# A nanobody against the helical face of an anti-sigma factor antagonist

A helical surface poses an awkward chemical problem: most of its backbone hydrogen bonds are already satisfied, so a binder must work largely with side chains, covering the greasy ones without stranding the polar ones away from water. The site on this target, a Streptomyces anti-sigma factor antagonist, is mostly helical and presents both kinds.

Target: MHPEFHIRHHDERDWTVIEIRGEVDVHTVPRIREDLGKKIQAGRHRLIVDLTDTTFMDSTGLGLLVSVHKRIRARAGALRLVIVNPDIRQIFTITSLDQIFPIYGSTQAALA

Starting nanobody: EVQLVESGGGLVQPGGSLRLSCAASGFTISDAVMSWVRQAPGKGLEWIGRIFPSGSTDYNPSLKSLVTISRDNSKNTLYLQMNSLRAEDTATYYCARAPDLDDYDIDTGLGGKLYWGQGTTVTVSS

Structure prediction before any mutation:
């Protein structure tokens, strides 16, 4: 059995934590977009996207996060990220998206 | 039309210093967040640092003591000063302009355009 992409979520305080395992790219973004969109439509406007187990991210994944950010901001919500993998974190630094998204080293840090 | 052209690379001895340049056109360099990144042969990208419109700088902690980013707004040019160069600093060096959030495609999730130069190669060797 090999690792496969999946999404898990749970509520923690007033945050909805979305855990994404695997690759975030053109093939997986539609599933992620649908899942996050449903949470936003259901009134969940405080999101933590936990990328701890995310192994790859490209420009499609970045665009998804920017789109979600704009939707959340329109509803006076907040979007926070958990990123541990330095290669993925560097993508946000190079694009300066770390100035848009608060990035934390753990879910516990993101909840504080 | 946005263009970035790096220059100043070459062969340098260990312990030496080198200043790289990035000439920008199609936008005002002081209106953007500008970064330097590098890629050593066979390695991934390594972010070096950035300069904000305010002039504030932020560096990769592992390189902070060795590099300084500056700009000359009258020449629309970004600089990277590197000191105490080592063999592991051998790489192609790129300057980059961070994407504008308005460049992202909201409906499809496609990311915005990160503007890069073609790079300038630095070789640190005896």
């Amino acid at each position: 059995m090999h690792p496969e992409f999946h999404i898990r979520h749970h509520d923690e305080r007033d945050w909805t934590v979305i855990e994404i395992r695997g690759e975030v790219d053109v093939h997986t973004v539609p599933r992620i977009r649908e899942d996050l969109g449903k949470k936003i439509q259901a009134g969940r406007h405080r999101l933590i996207v936990d990328l701890t187990d995310t192994t790859f991210m490209d420009s499609t994944g970045l665009g998804l996060l920017v789109s979600v950010h704009k939707r959340i901001r329109a509803r006076a919500g907040a979007l926070r990220l958990v990123i541990v993998n330095p290669d993925i974190r560097q993508i946000f630094t190079i694009t300066s998206l770390d100035q848009i998204f608060p990035i934390y080293g753990s879910t516990q840090a993101a909840l504080a | 039309e946005v263009q970035l052209v790096e220059s100043g690379g070459g062969l340098v001895q260990p312990g030496g210093s080198l200043r790289l340049s990035c000439a920008a056109s199609g936008f005002t360099i002081s209106d953007a967040v500008m970064s330097w990144v590098r890629q050593a042969p066979g390695k991934g990208l390594e972010w070096i640092g950035r300069i904000f419109p305010s002039g504030s700088t932020d560096y990769n902690p592992s390189l902070k003591s060795l590099v300084t980013i500056s700009r000359d707004n009258s020449k629309n040019t970004l600089y990277l000063q590197m000191n105490s160069l080592r063999a592991e600093d051998t790489a192609t060096y790129y300057c980059a302009r961070a994407p504008d959030l308005d460049d992202y495609d909201i409906d499809t999730g496609l990311g915005g355009k990160l503007y890069w130069g073609q790079g300038t190669t630095v070789t640190v060797s005896s």

All structures and outcomes here are computed, and none has been tested experimentally. Numbering runs sequentially along each chain rather than following an antibody scheme. Each round mutates the baseline, the best nanobody so far.

## 1. F52Y

F52, in CDR2, rests against target Q99. Due to F52Y, the predicted interaction is severely undermined. No reliable binding pose emerges, so the cause is uncertain, though the added hydroxyl may not fit. F52 stays.

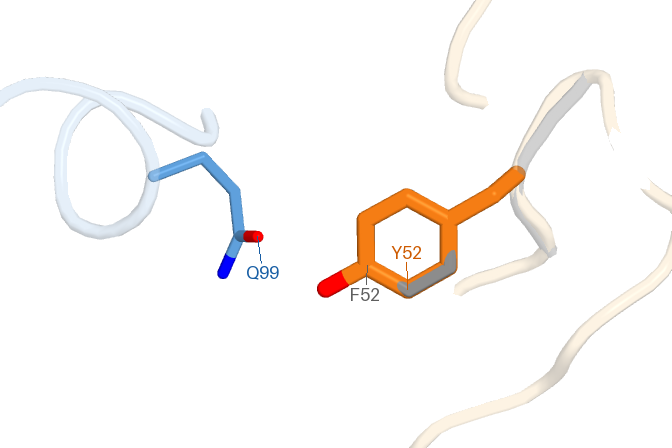
F52Y beside target Q99, with the old side chain gray, the new one orange and target residues blue. Only one of the repeated predictions is pictured each time, with dashes for its possible hydrogen bonds; the description keeps to bonds found in a majority of the models.

## 2. I106L+G112L

In CDR3, I106 touches target K70 and makes a backbone hydrogen bond to S67, while G112 has no consistent partner. I106L+G112L renders the binder more potent in the prediction, and both mutations are kept. L106 lies against target S67 and K70, and L112 reaches target L62 and T95. New hydrophobic burial plausibly helps, but neither mutation can be credited alone.

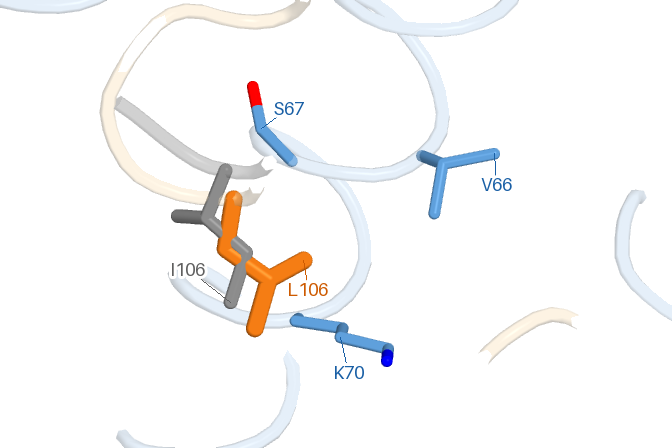
I106L with target V66, S67 and K70.

## 3. G111P

G111, in CDR3, grazes target S59 and T60. With G111P in place, predicted binding is far weaker than for the baseline, and glycine stays. The binder cannot be placed confidently; proline may forbid a backbone conformation the loop needs.

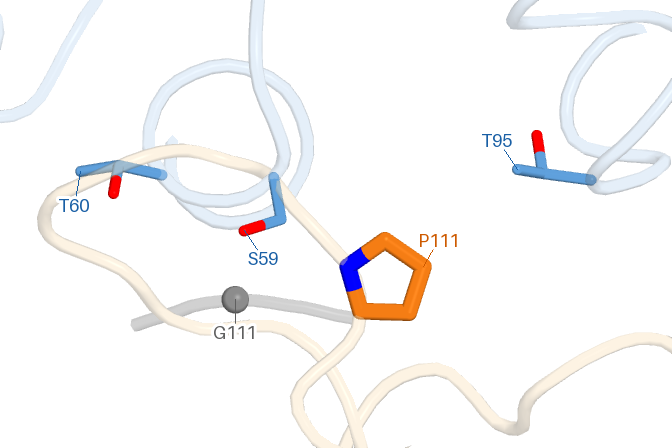
G111P overlaid on the baseline pose, with target S59, T60 and T95.

## 4. L106Q

L106 contacts target S67 and K70. L106Q leaves the modelled interaction essentially undisturbed and is not adopted. Glutamine hydrogen-bonds to S67, while binder Y104 loses target V66. The polar gain may roughly repay the lost packing.

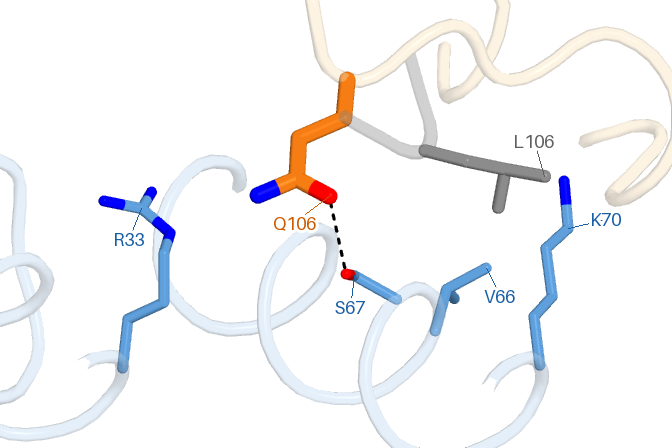
L106Q with target R33, V66, S67 and K70.

## 5. S35G+G111L

S35, in CDR1, brushes target I94, and G111 skims target S59 and T60. S35G+G111L is predicted to render the binder far less potent, and the pair is dropped. There is no dependable pose. Trouble at 111 would echo the proline result, but S35G could also be responsible.

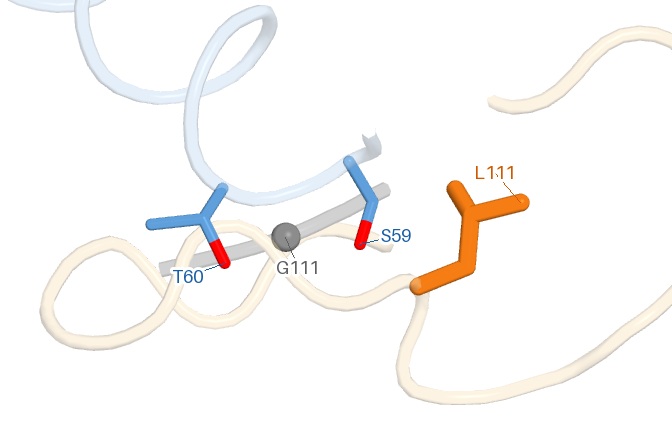
G111L overlaid on the baseline pose, with target S59 and T60.

## 6. T108L+G109K

In CDR3, T108 makes a backbone hydrogen bond to target R33, and G109 lightly touches target R33, T60, G63 and L64. With T108L+G109K in place, computed binding is about the same, so the baseline stands. L108 has no lasting contact, K109 lies against the like-charged R33, and binder Y104 loses target V66. These contacts do not explain the tolerance.

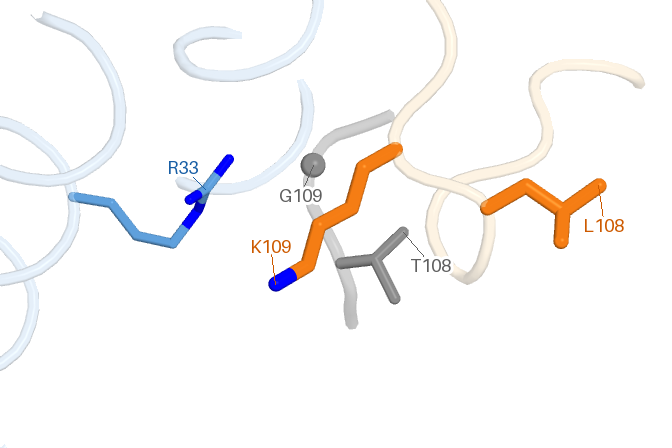
T108L+G109K near target R33, with the old binder overlaid on the new pose.

## 7. L101N

L101, in CDR3, nestles against target V66 and I100. Due to L101N, the predicted interaction is undermined, and leucine stays. Asparagine makes a backbone hydrogen bond to target K70 but gives up both hydrophobic contacts, probably because an amide suits that patch poorly. Binder W47 also loses its packing against target Q90, and binder R50 its bond to the target T93 backbone.

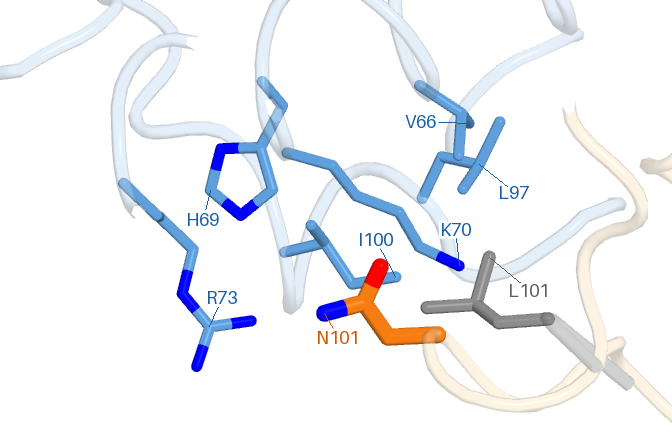
L101N among target residues including V66, K70 and I100.

## 8. L101V

This mutation shortens the same side chain facing target V66 and I100. L101V renders the binder neither more nor less potent in the model and is not retained. Valine holds both contacts and makes a backbone hydrogen bond to target K70, suggesting that nonpolar character matters more here than length.

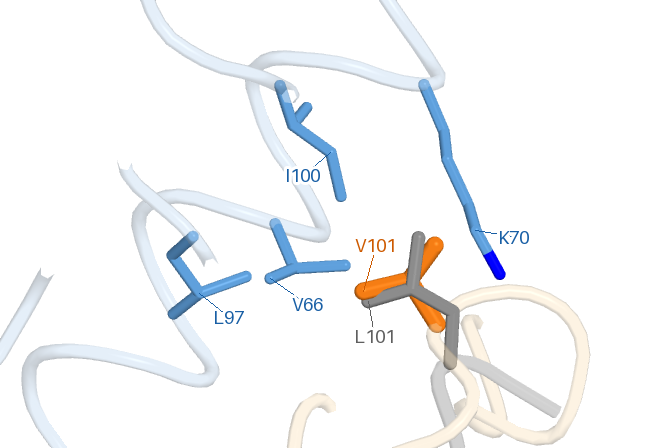
L101V with target V66, K70, L97 and I100.

## 9. R50K+P99A

R50, in CDR2, forms a salt bridge with target D98 and hydrogen-bonds to S96 and the T93 backbone. P99, in CDR3, leans on target T95. With R50K+P99A in place, binding is expected to be far weaker, and both are discarded. No trustworthy pose remains. Lysine may lack arginine's bonding geometry, or alanine may loosen the loop; this round cannot separate the two.

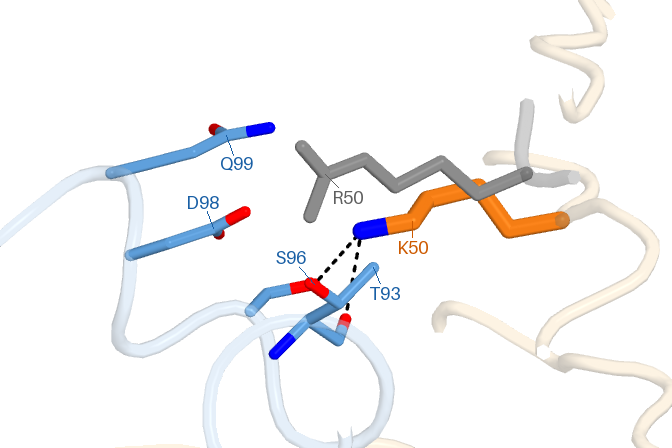
R50K with target T93, S96, D98 and Q99.

## 10. A98Y

A98, at the base of CDR3, only just reaches target T95 and S96. Due to A98Y, the modelled interaction is weakened, so alanine stays. Tyrosine contacts target S96 and I100, and binder L114 gains target T95. Added contacts do not explain a loss, though accommodating the ring may strain the fit.

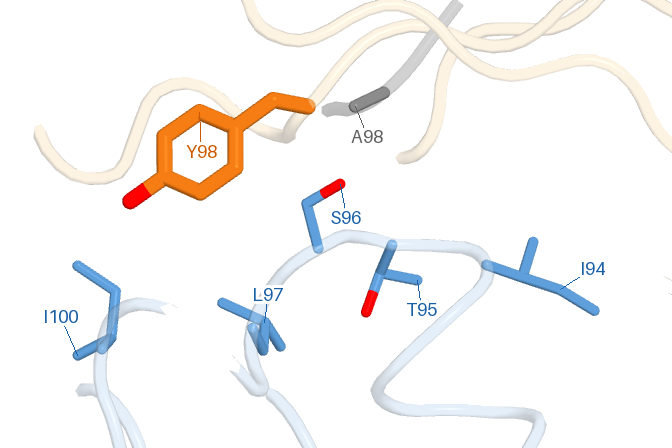
A98Y among target residues including T95, S96 and I100.

## 11. L101I

This mutation moves the branch point of L101, which sits against target V66 and I100. L101I renders the binder more potent by prediction and joins the baseline. Isoleucine keeps both contacts and makes the backbone hydrogen bond to target K70. Valine does too, so the advantage may come from combining beta branching with leucine's volume.

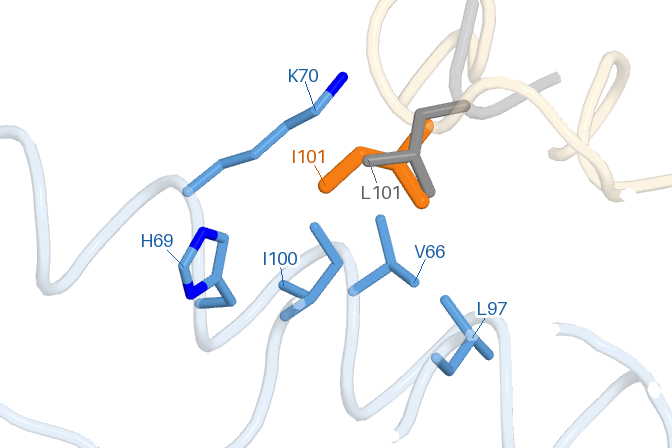
L101I among target residues including V66, K70 and I100.

## 12. L110D

L110, in CDR3, has no persistent contact with the target. With L110D in place, predicted binding is stronger than for the baseline, and the mutation carries forward. Aspartate finds no steady partner either, but binder D102 gains a backbone hydrogen bond to target K70, and binder L106 now meets target R33 and L64. The effect looks indirect, perhaps a resettling of the loop.

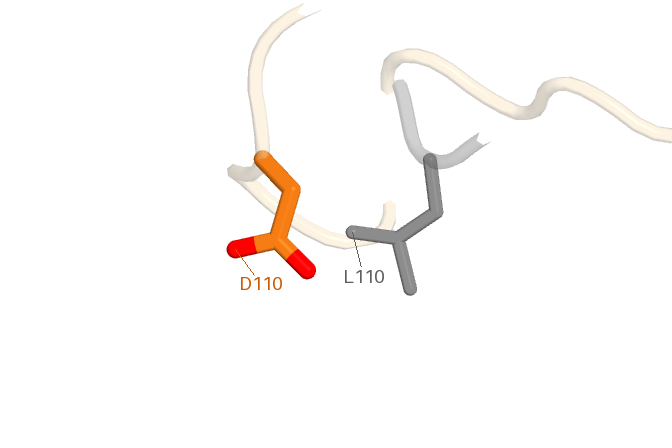
L110D with the old binder overlaid on the new pose and no target residue close enough to draw.

## 13. A98H

Binder A98 still makes only glancing contact with target T95 and S96. Due to A98H, the computed interaction is badly undermined, and the baseline holds. The complex has no convincing pose; as with tyrosine, the ring may be too bulky.

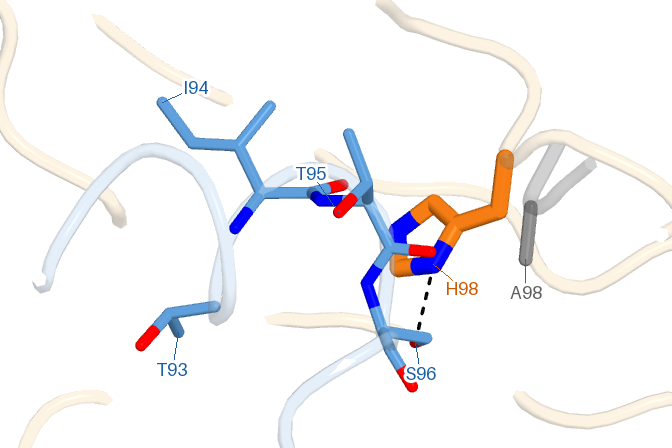
A98H with target T93, I94, T95 and S96.

## 14. R50N

R50 engages target T93, S96, D98 and Q99. R50N is predicted to render the binder far less potent, so arginine stays. Asparagine keeps only the bond to the T93 backbone. The contacts gained in round 12 vanish, while others appear, including a hydrogen bond from binder S35 to the target I94 backbone. Losing arginine's reach and salt bridge is the likely cost.

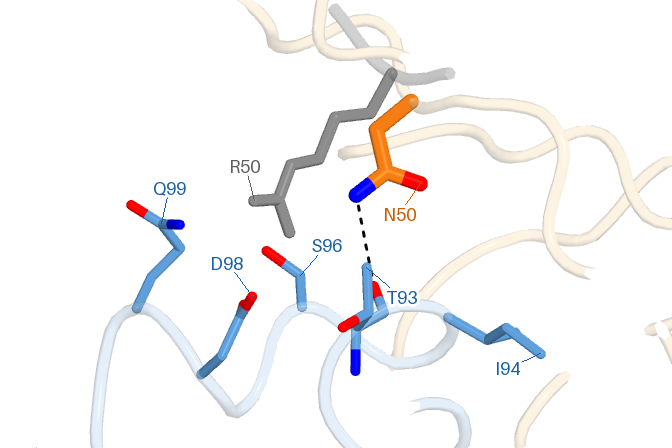
R50N among target residues including T93, S96 and D98.

## 15. A98L

Here an aliphatic side chain replaces the alanine grazing target T95 and S96. With A98L in place, modelled binding is far weaker, and alanine remains. No pose is well defined. Three chemically different, larger replacements all fare worse, which points to limited room.

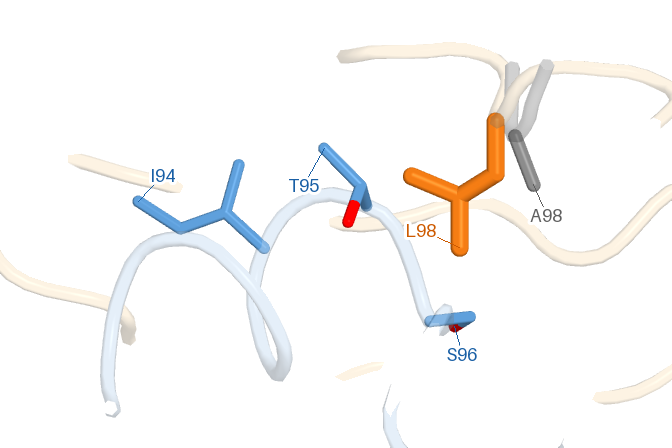
A98L with target I94, T95 and S96.

## 16. I101Y+L112W

I101 contacts target V66, I100 and K70. L112 covers target L62, V66 and L97 and bonds backbone to backbone with S59. Due to I101Y+L112W, the predicted interaction is greatly undermined, and neither is kept. Y101 adds a hydrogen bond to target H69 and W112 reaches target T95, but the S59 bond disappears. Binder R50 loses target S96 and Q99, and binder D102 loses target K70. Either ring, or both, may push the binder out of register.

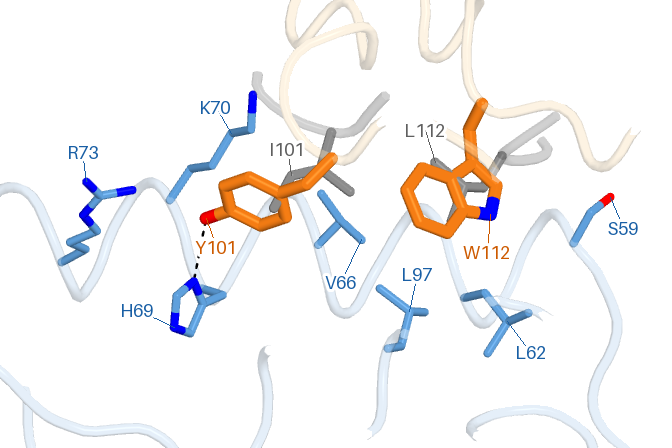
I101Y+L112W among target residues including S59, L62, V66 and H69.

## 17. F52N

F52 still lies against target Q99. F52N renders the binder more potent in the prediction and is adopted. Asparagine hydrogen-bonds to Q99, and binder L45 gains target I94, although binder R50 loses its bond to target T93. A compact amide probably partners glutamine better than either aromatic ring does.

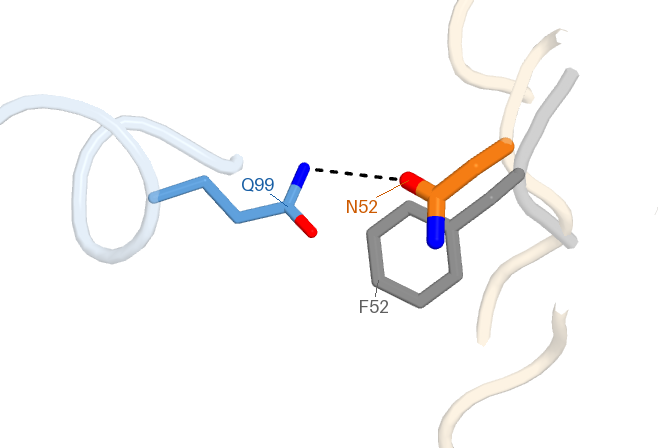
F52N beside target Q99.

## What this target wants from a binder

The best design carries F52N+L101I+I106L+L110D+G112L. It has a confidently modelled interface and is predicted to bind far better than the start.

Final nanobody: EVQLVESGGGLVQPGGSLRLSCAASGFTISDAVMSWVRQAPGKGLEWIGRINPSGSTDYNPSLKSLVTISRDNSKNTLYLQMNSLRAEDTATYYCARAPDIDDYDLDTGDGLKLYWGQGTTVTVSS

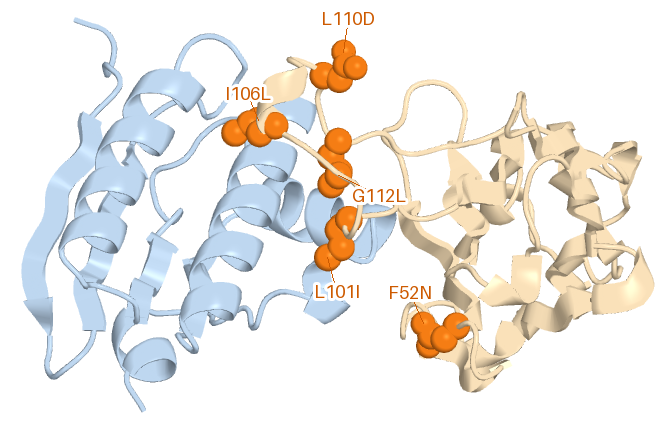
The final complex, with the target pale blue, the binder pale orange and side chains that differ from the start as orange spheres.

The predictions favor medium-sized aliphatic side chains over the hydrophobic helical surface: binder I101 against target V66 and I100, and binder L112 against target L62, V66 and L97. Alongside, framework V37, L45 and W47, none varied here, surround target I94, while binder P99 and L114 cover target T95.

At the polar edge, they favor arginine at binder position 50 for target S96 and D98, and a small amide at 52 for target Q99. Near target R33, which forms a salt bridge with binder D107, there is more latitude: binder 106 accepts leucine or glutamine, and T108L+G109K is tolerated. At binder 110, aspartate is preferred to leucine even without direct contact.

The changes to avoid in the binder, by these predictions, are enlarging A98, shortening R50, and placing tyrosine at 52, asparagine at 101 or aromatics at 101 and 112 together. Glycine remains the safest choice at 111.